Engineer: A glutamate sits beside a run of nonpolar side chains on the sheet of our target, the CRISPR-associated endoribonuclease Cas2 from Spirochaetota.

The target sequence is MFVSVICDLGSEDSRSAVFSLLPQYGFEKVQRACFESGRVAEKQLAALKRDIDKVTDYYDTVRIYQYPVDGILAISILKQNQWKRIMVKAPSNKPLR

The starting minibinder is EEEEEAKKEAEEGKREAREIKKRFAGMPKLLNFFKQLLKIMSDVPLKTVVRIFMRWYQINKQQ

Structure prediction before any mutation:
Amino acid sequence: MFVSVICDLGSEDSRSAVFSLLPQYGFEKVQRACFESGRVAEKQLAALKRDIDKVTDYYDTVRIYQYPVDGILAISILKQNQWKRIMVKAPSNKPLR
Amino acid sequence: EEEEEAKKEAEEGKREAREIKKRFAGMPKLLNFFKQLLKIMSDVPLKTVVRIFMRWYQINKQQ
């Protein structure tokens, strides 16, 4: 699956740690605080979330966007040391066949 | 100086968002989704919201 990670990291220690961690998972930095990878397995994503928890603090925010094929955009948001998940229904592209 | 760079990024994001609205003017479902993303991601730089929308569009177009 394709995944984007968006970071709002308040300290240099957190930023350095996360920015080193994401390339280890095969992510590429595409904007100042935005990383992408097109080949992310569910187990890898779960491990990434745990590793992000280890190196971030209460004031850091990380948003993870999963791009599913069936019109649901799954968003995992880390704030205040808690993950929250939001499912956004996107328009279907099936008529475009 | 860092403030000047942030202004450039904000202006780039505004320009790109206008291009999205122009490009998808005839596709109200896609425009509504883009507006929903803007609302959900209101604390995210506009340039990044545009990139997320365009990546979603590219992936969903390739079915």
């Amino acid at each position: 699956m394709f995944v984007s990670v968006i970071c709002d990291l308040g300290s240099e220690d957190s930023r350095s740690a996360v920015f080193s961690l994401l390339p280890q998972y095969g992510f590429e930095k595409v904007q100042r605080a935005c990383f992408e990878s097109g080949r992310v397995a569910e187990k890898q994503l779960a491990a990434l979330k745990r590793d992000i928890d280890k190196v971030t603090d209460y004031y850091d925010t990380v948003r993870i966007y999963q791009y599913p094929v069936d019109g649901i955009l799954a968003i995992s948001i880390l704030k205040q040391n808690q993950w929250k998940r939001i499912m956004v229904k996107a328009p279907s592209n099936k008529p475009l066949r | 100086e860092e403030e000047e760079e942030a202004k450039k990024e904000a202006e780039e994001g505004k320009r790109e968002a206008r291009e999205i609205k122009k490009r998808f003017a005839g596709m109200p479902k896609l425009l509504n989704f883009f507006k929903q993303l803007l609302k959900i991601m209101s604390d995210v730089p506009l340039k990044t919201v545009v990139r997320i929308f365009m990546r979603w569009y590219q992936i969903n177009k390739q079915q």

Analyst: All structures here are computer models, and every effect on binding is predicted from them rather than measured.

Engineer: The first round pairs R51H with N60M in binder helix 3. R51 touches target V30 and Q31 and forms a salt bridge with that glutamate, E36; N60 grazes target G71 and N93. Is the pair deleterious?

Analyst: No, it is predicted to be advantageous, and becomes the incumbent. H51 keeps V30 and hydrogen-bonds to E36, while M60 rests against target S92. Either mutation could account for the gain.

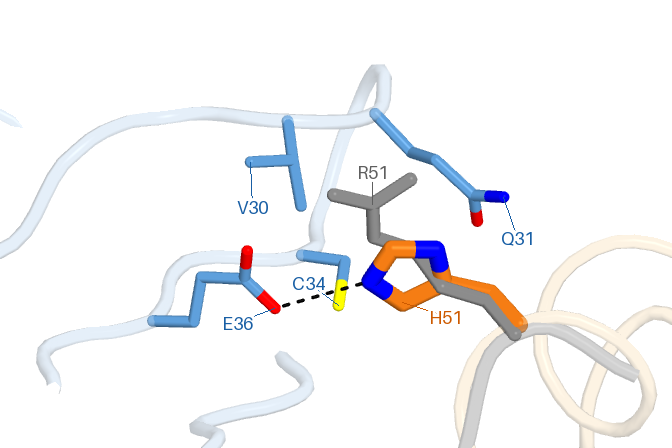
R51H beside target V30, Q31, C34 and E36, with the old side chain gray, the new one orange and target residues blue. Here and below, any dashes link polar atoms that lie close in one sampled model; a bond that most other predictions lack is treated as absent in the text.

Engineer: Binder W56 lies against target Y67, A90 and P91. I need something at least as good as the incumbent. Does W56F clear that bar?

Analyst: Yes, it matches it in the predictions, but isn't kept. Phenylalanine holds those contacts and adds target P68, while binder M60 gains contacts with target P91 and N93. A smaller aromatic ring apparently suffices.

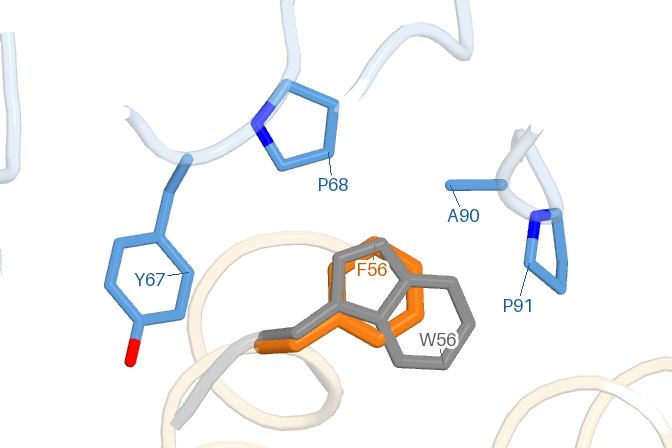
W56F with target Y67, P68, A90 and P91.

Engineer: Binder E1 has no lasting contact with Cas2. Would you expect E1N to destabilise the complex?

Analyst: No, the complex is likely stabilised, and E1N is carried forward. Asparagine makes no lasting contact either, so the contacts don't explain this.

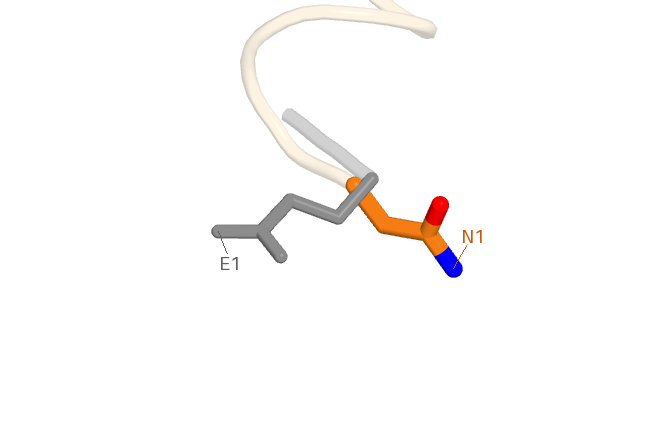
E1N, with no target residue near enough to draw.

Engineer: E9, in binder helix 1, forms a salt bridge with target R32; L37, in helix 2, brushes target L73. Is binding better after E9Q with L37F?

Analyst: No, it's predicted to be worse. F37 settles against L73, but Q9 loses hold of R32. The missing charge pair, the added bulk or both may be responsible.

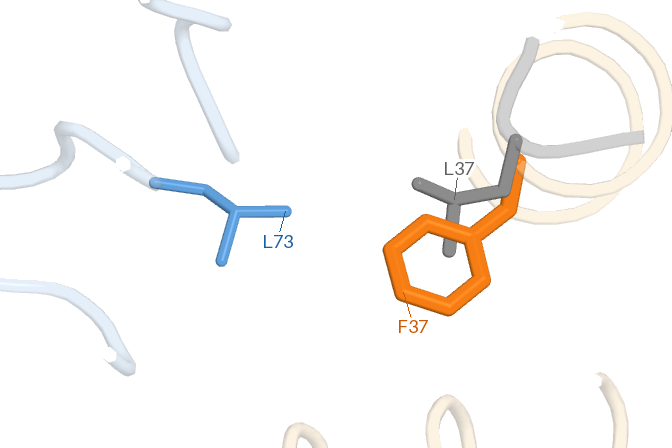
L37F with target L73.

Engineer: Now L37F comes with V44L. V44, in a binder loop, touches target I6 and R63. Is this combination deleterious?

Analyst: Yes, deleterious as modelled. L44 keeps both partners and F37 again meets L73, but binder L30 loses target P91 and binder R55 loses target Y67. Extra bulk may disturb the fit. L37F is a suspect in both rounds, though neither isolates it.

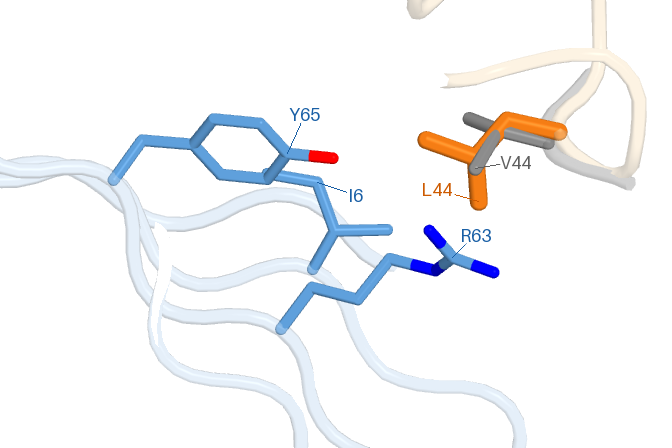
V44L with target I6, R63 and Y65.

Engineer: K29, in binder helix 2, only skims target P91 and R97. Does K29S meet the incumbent's standard?

Analyst: Yes, it is a computed tie, so the incumbent stays. Serine still skims P91, and the lysine probably contributes little.

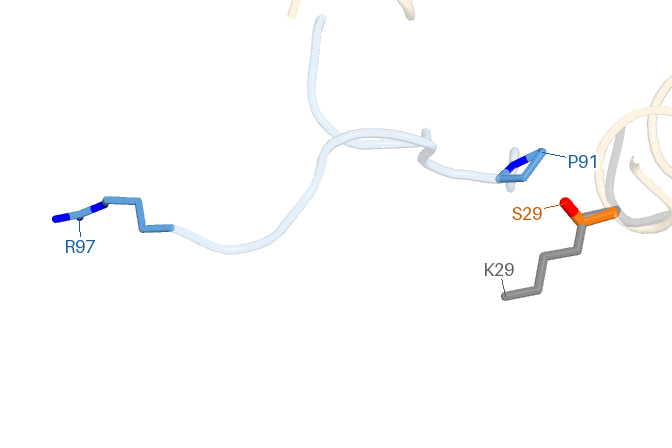
K29S with target P91 and R97.

Engineer: I52, in binder helix 3, nestles against target I6, Y65 and Y67. Would you expect I52F to destabilise the complex?

Analyst: Yes, it is likely destabilised. The ring keeps both tyrosines and reaches target S4 and L73, but loses I6. I infer that its shape suits this spot less well than compact isoleucine.

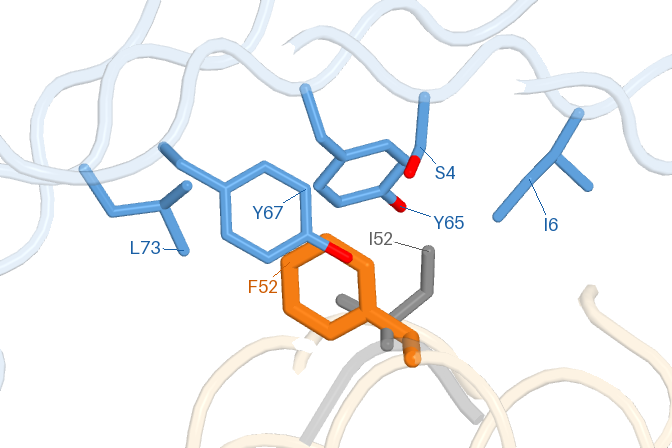
I52F with target S4, I6, Y65, Y67 and L73.

Engineer: Binder K47 makes a backbone hydrogen bond to target Q31. Is binding better after K47E, or not?

Analyst: Not better; predicted binding is worse. That bond survives, but binder I52 loses target Y65. Reversing the charge may alter how helix 3 sits, though the local contacts show no cause.

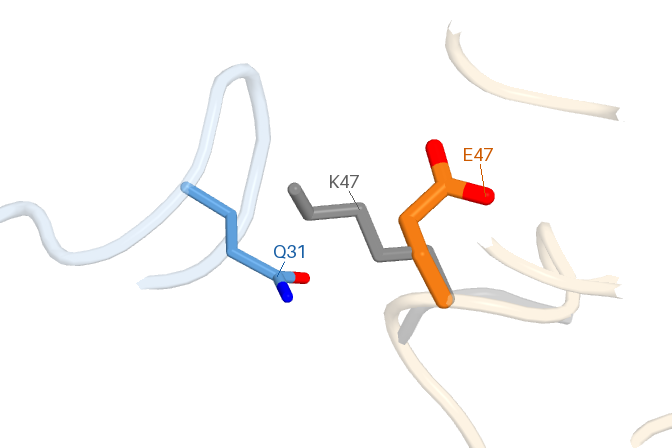
K47E with target Q31.

Engineer: Q36, in binder helix 2, lightly touches target V88 and K89. Is Q36L deleterious?

Analyst: No, it is modelled as advantageous and joins the incumbent. Leucine merely grazes V88, so contacts explain little. Its preference for helices, or a nonpolar neighbour, might help.

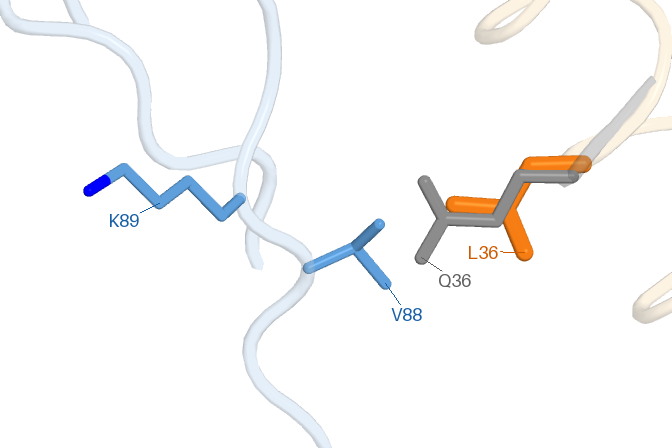
Q36L with target V88 and K89.

Engineer: T48, in binder helix 3, contacts target I6 and C34 and hydrogen-bonds to Q31. Does T48L clear the incumbent's bar?

Analyst: Yes, and surpasses it in the predictions, so it is kept. Leucine lies against I6 and Q31, and binder H51 gains close contact with target Q31 and E36. Binder positions 47 and 48 both lose their hydrogen bonds to Q31, suggesting that a snugger fit outweighs them.

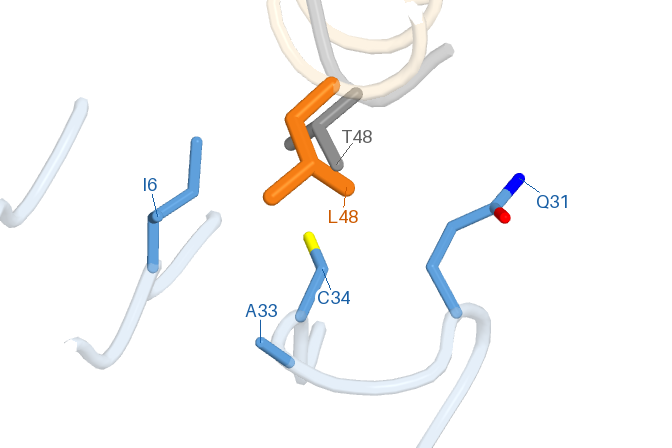
T48L with target I6, Q31, A33 and C34.

Engineer: F33, in binder helix 2, rests on target A90 and P91. Would F33W destabilise the complex?

Analyst: No, stability likely stays the same, and F33 remains. Tryptophan adds target L73 and V88, so there seems to be room here but no reward for filling it.

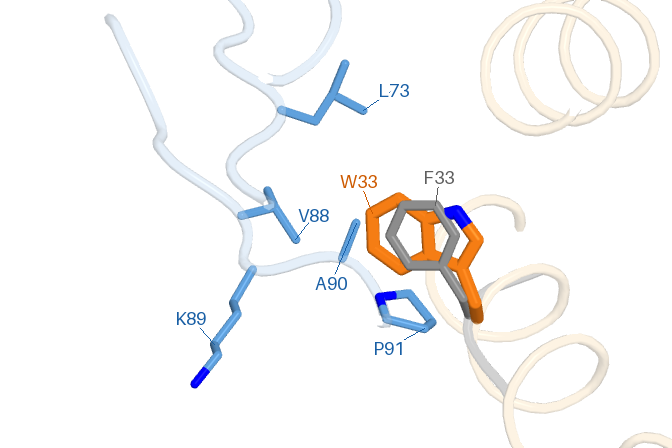
F33W with target L73, V88, K89, A90 and P91.

Engineer: Binder I52 touches target I6, Y65 and Y67, and binder M60 now leans on target N93. Is binding better after I52M with M60W?

Analyst: No, it's predicted to be far worse. M52 adds target S4, while W60 contacts target S92 and makes hydrogen bonds with P91 and N93. Despite further gains elsewhere, binder H51, R55 and W56 lose close contact with target E36, Y67 and P68 respectively. The longer side chains may unseat helix 3, but the blame can't be divided.

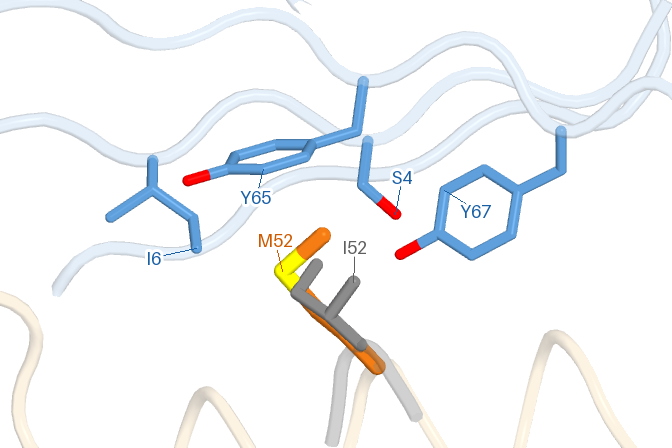
I52M with target S4, I6, Y65 and Y67.

Engineer: Take that same isoleucine, against I6 and the two tyrosines. Is I52V at least as good as the incumbent?

Analyst: Yes, it is expected to match it, and I52 stays. Valine keeps the tyrosines and gives up I6, so losing I6 can hardly explain the phenylalanine result by itself. A compact, beta-branched shape seems to matter more.

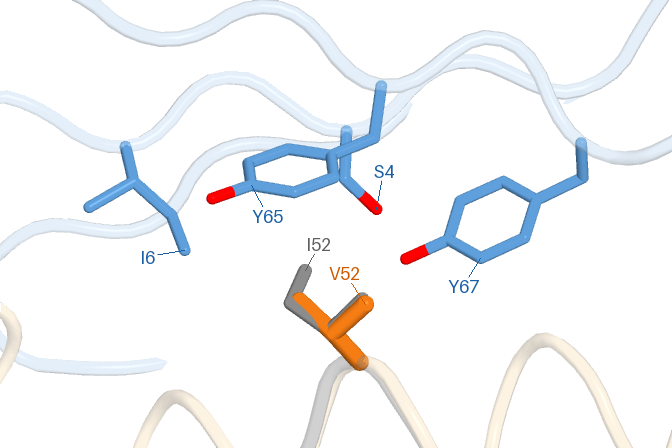
I52V with target S4, I6, Y65 and Y67.

Engineer: Y57, in binder helix 3, has no consistent partner on the target. Would you expect Y57L to destabilise the complex?

Analyst: No, stability is likely unchanged, and the incumbent stands. Leucine finds no partner either, which fits a position outside the interface.

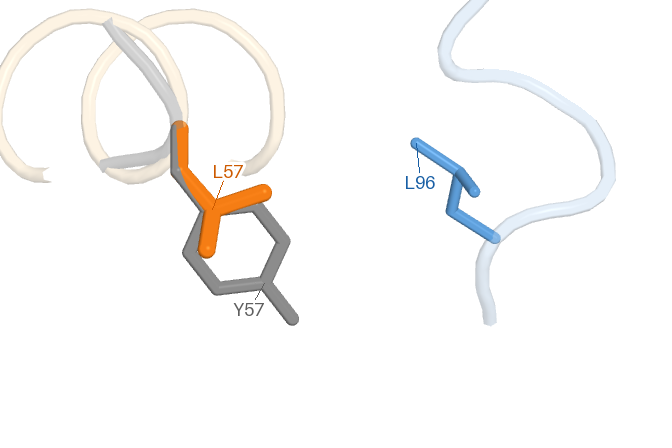
Y57L with target L96.

Engineer: Q63, at the binder's tip, hydrogen-bonds to the backbone of target P68. Is binding better after Q63I?

Analyst: No, it's computed to be worse. Isoleucine only brushes target P68 and N93. Its side chain cannot make that hydrogen bond, which is the probable cost.

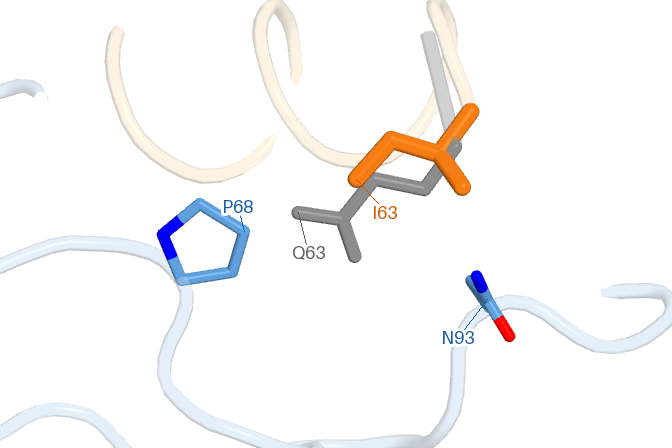
Q63I with target P68 and N93.

Engineer: Binder H51 touches target V30 and Q31 and hydrogen-bonds to E36; binder I59 sits against target F2 and Y67. Is H51S with I59W deleterious?

Analyst: Yes, the prediction is deleterious. S51 has no lasting contact. W59 meets target M1, F2 and V69 and hydrogen-bonds to the G38 backbone, but leaves Y67. The binder shifts, gaining contacts along helix 2 while its D43, V44 and L48 lose target K79, R63 and I6 respectively. Either the missing histidine or the bulky tryptophan could drive that.

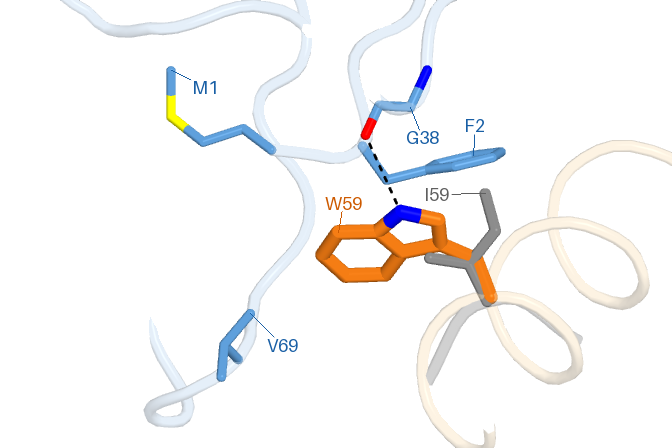
I59W, with the old binder laid onto the new pose, beside target M1, F2, G38 and V69.

Engineer: Which design comes out best overall?

Analyst: The one carrying E1N, Q36L, T48L, R51H and N60M. It is predicted to bind far better than the start, with a confidently modelled interface.

Its sequence is NEEEEAKKEAEEGKREAREIKKRFAGMPKLLNFFKLLLKIMSDVPLKLVVHIFMRWYQIMKQQ

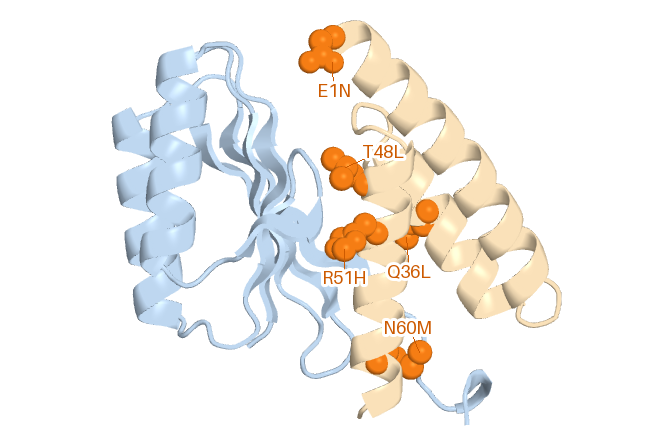
The final complex, with the target pale blue, the binder pale orange and side chains that differ from the start as orange spheres.

Engineer: What does this target want from a binder?

Analyst: The predictions favor helix 3 lying along the target's sheet. That means leucine at binder position 48 against target I6 and Q31, isoleucine or valine at 52 against Y65 and Y67, and an aromatic ring at 56 beside Y67 and P91. The best design also sets histidine at 51 and arginine at 55 against target E36, and isoleucine at 59 against F2, though no round isolates those choices.

Around that core, the predictions favor leucine at binder position 36, lysine over glutamate at 47 and a hydrogen-bonding glutamine at 63, with phenylalanine or tryptophan at 33. The favored design retains salt bridges from binder E9 to target R32, and from binder D43 to target R63 and K79. Avoid phenylalanine at 52, and be wary of enlarging 37, 44, 59 or 60, where the evidence comes only from paired mutations. Extra contacts are no predicted bargain when they come at the expense of the central helix's fit.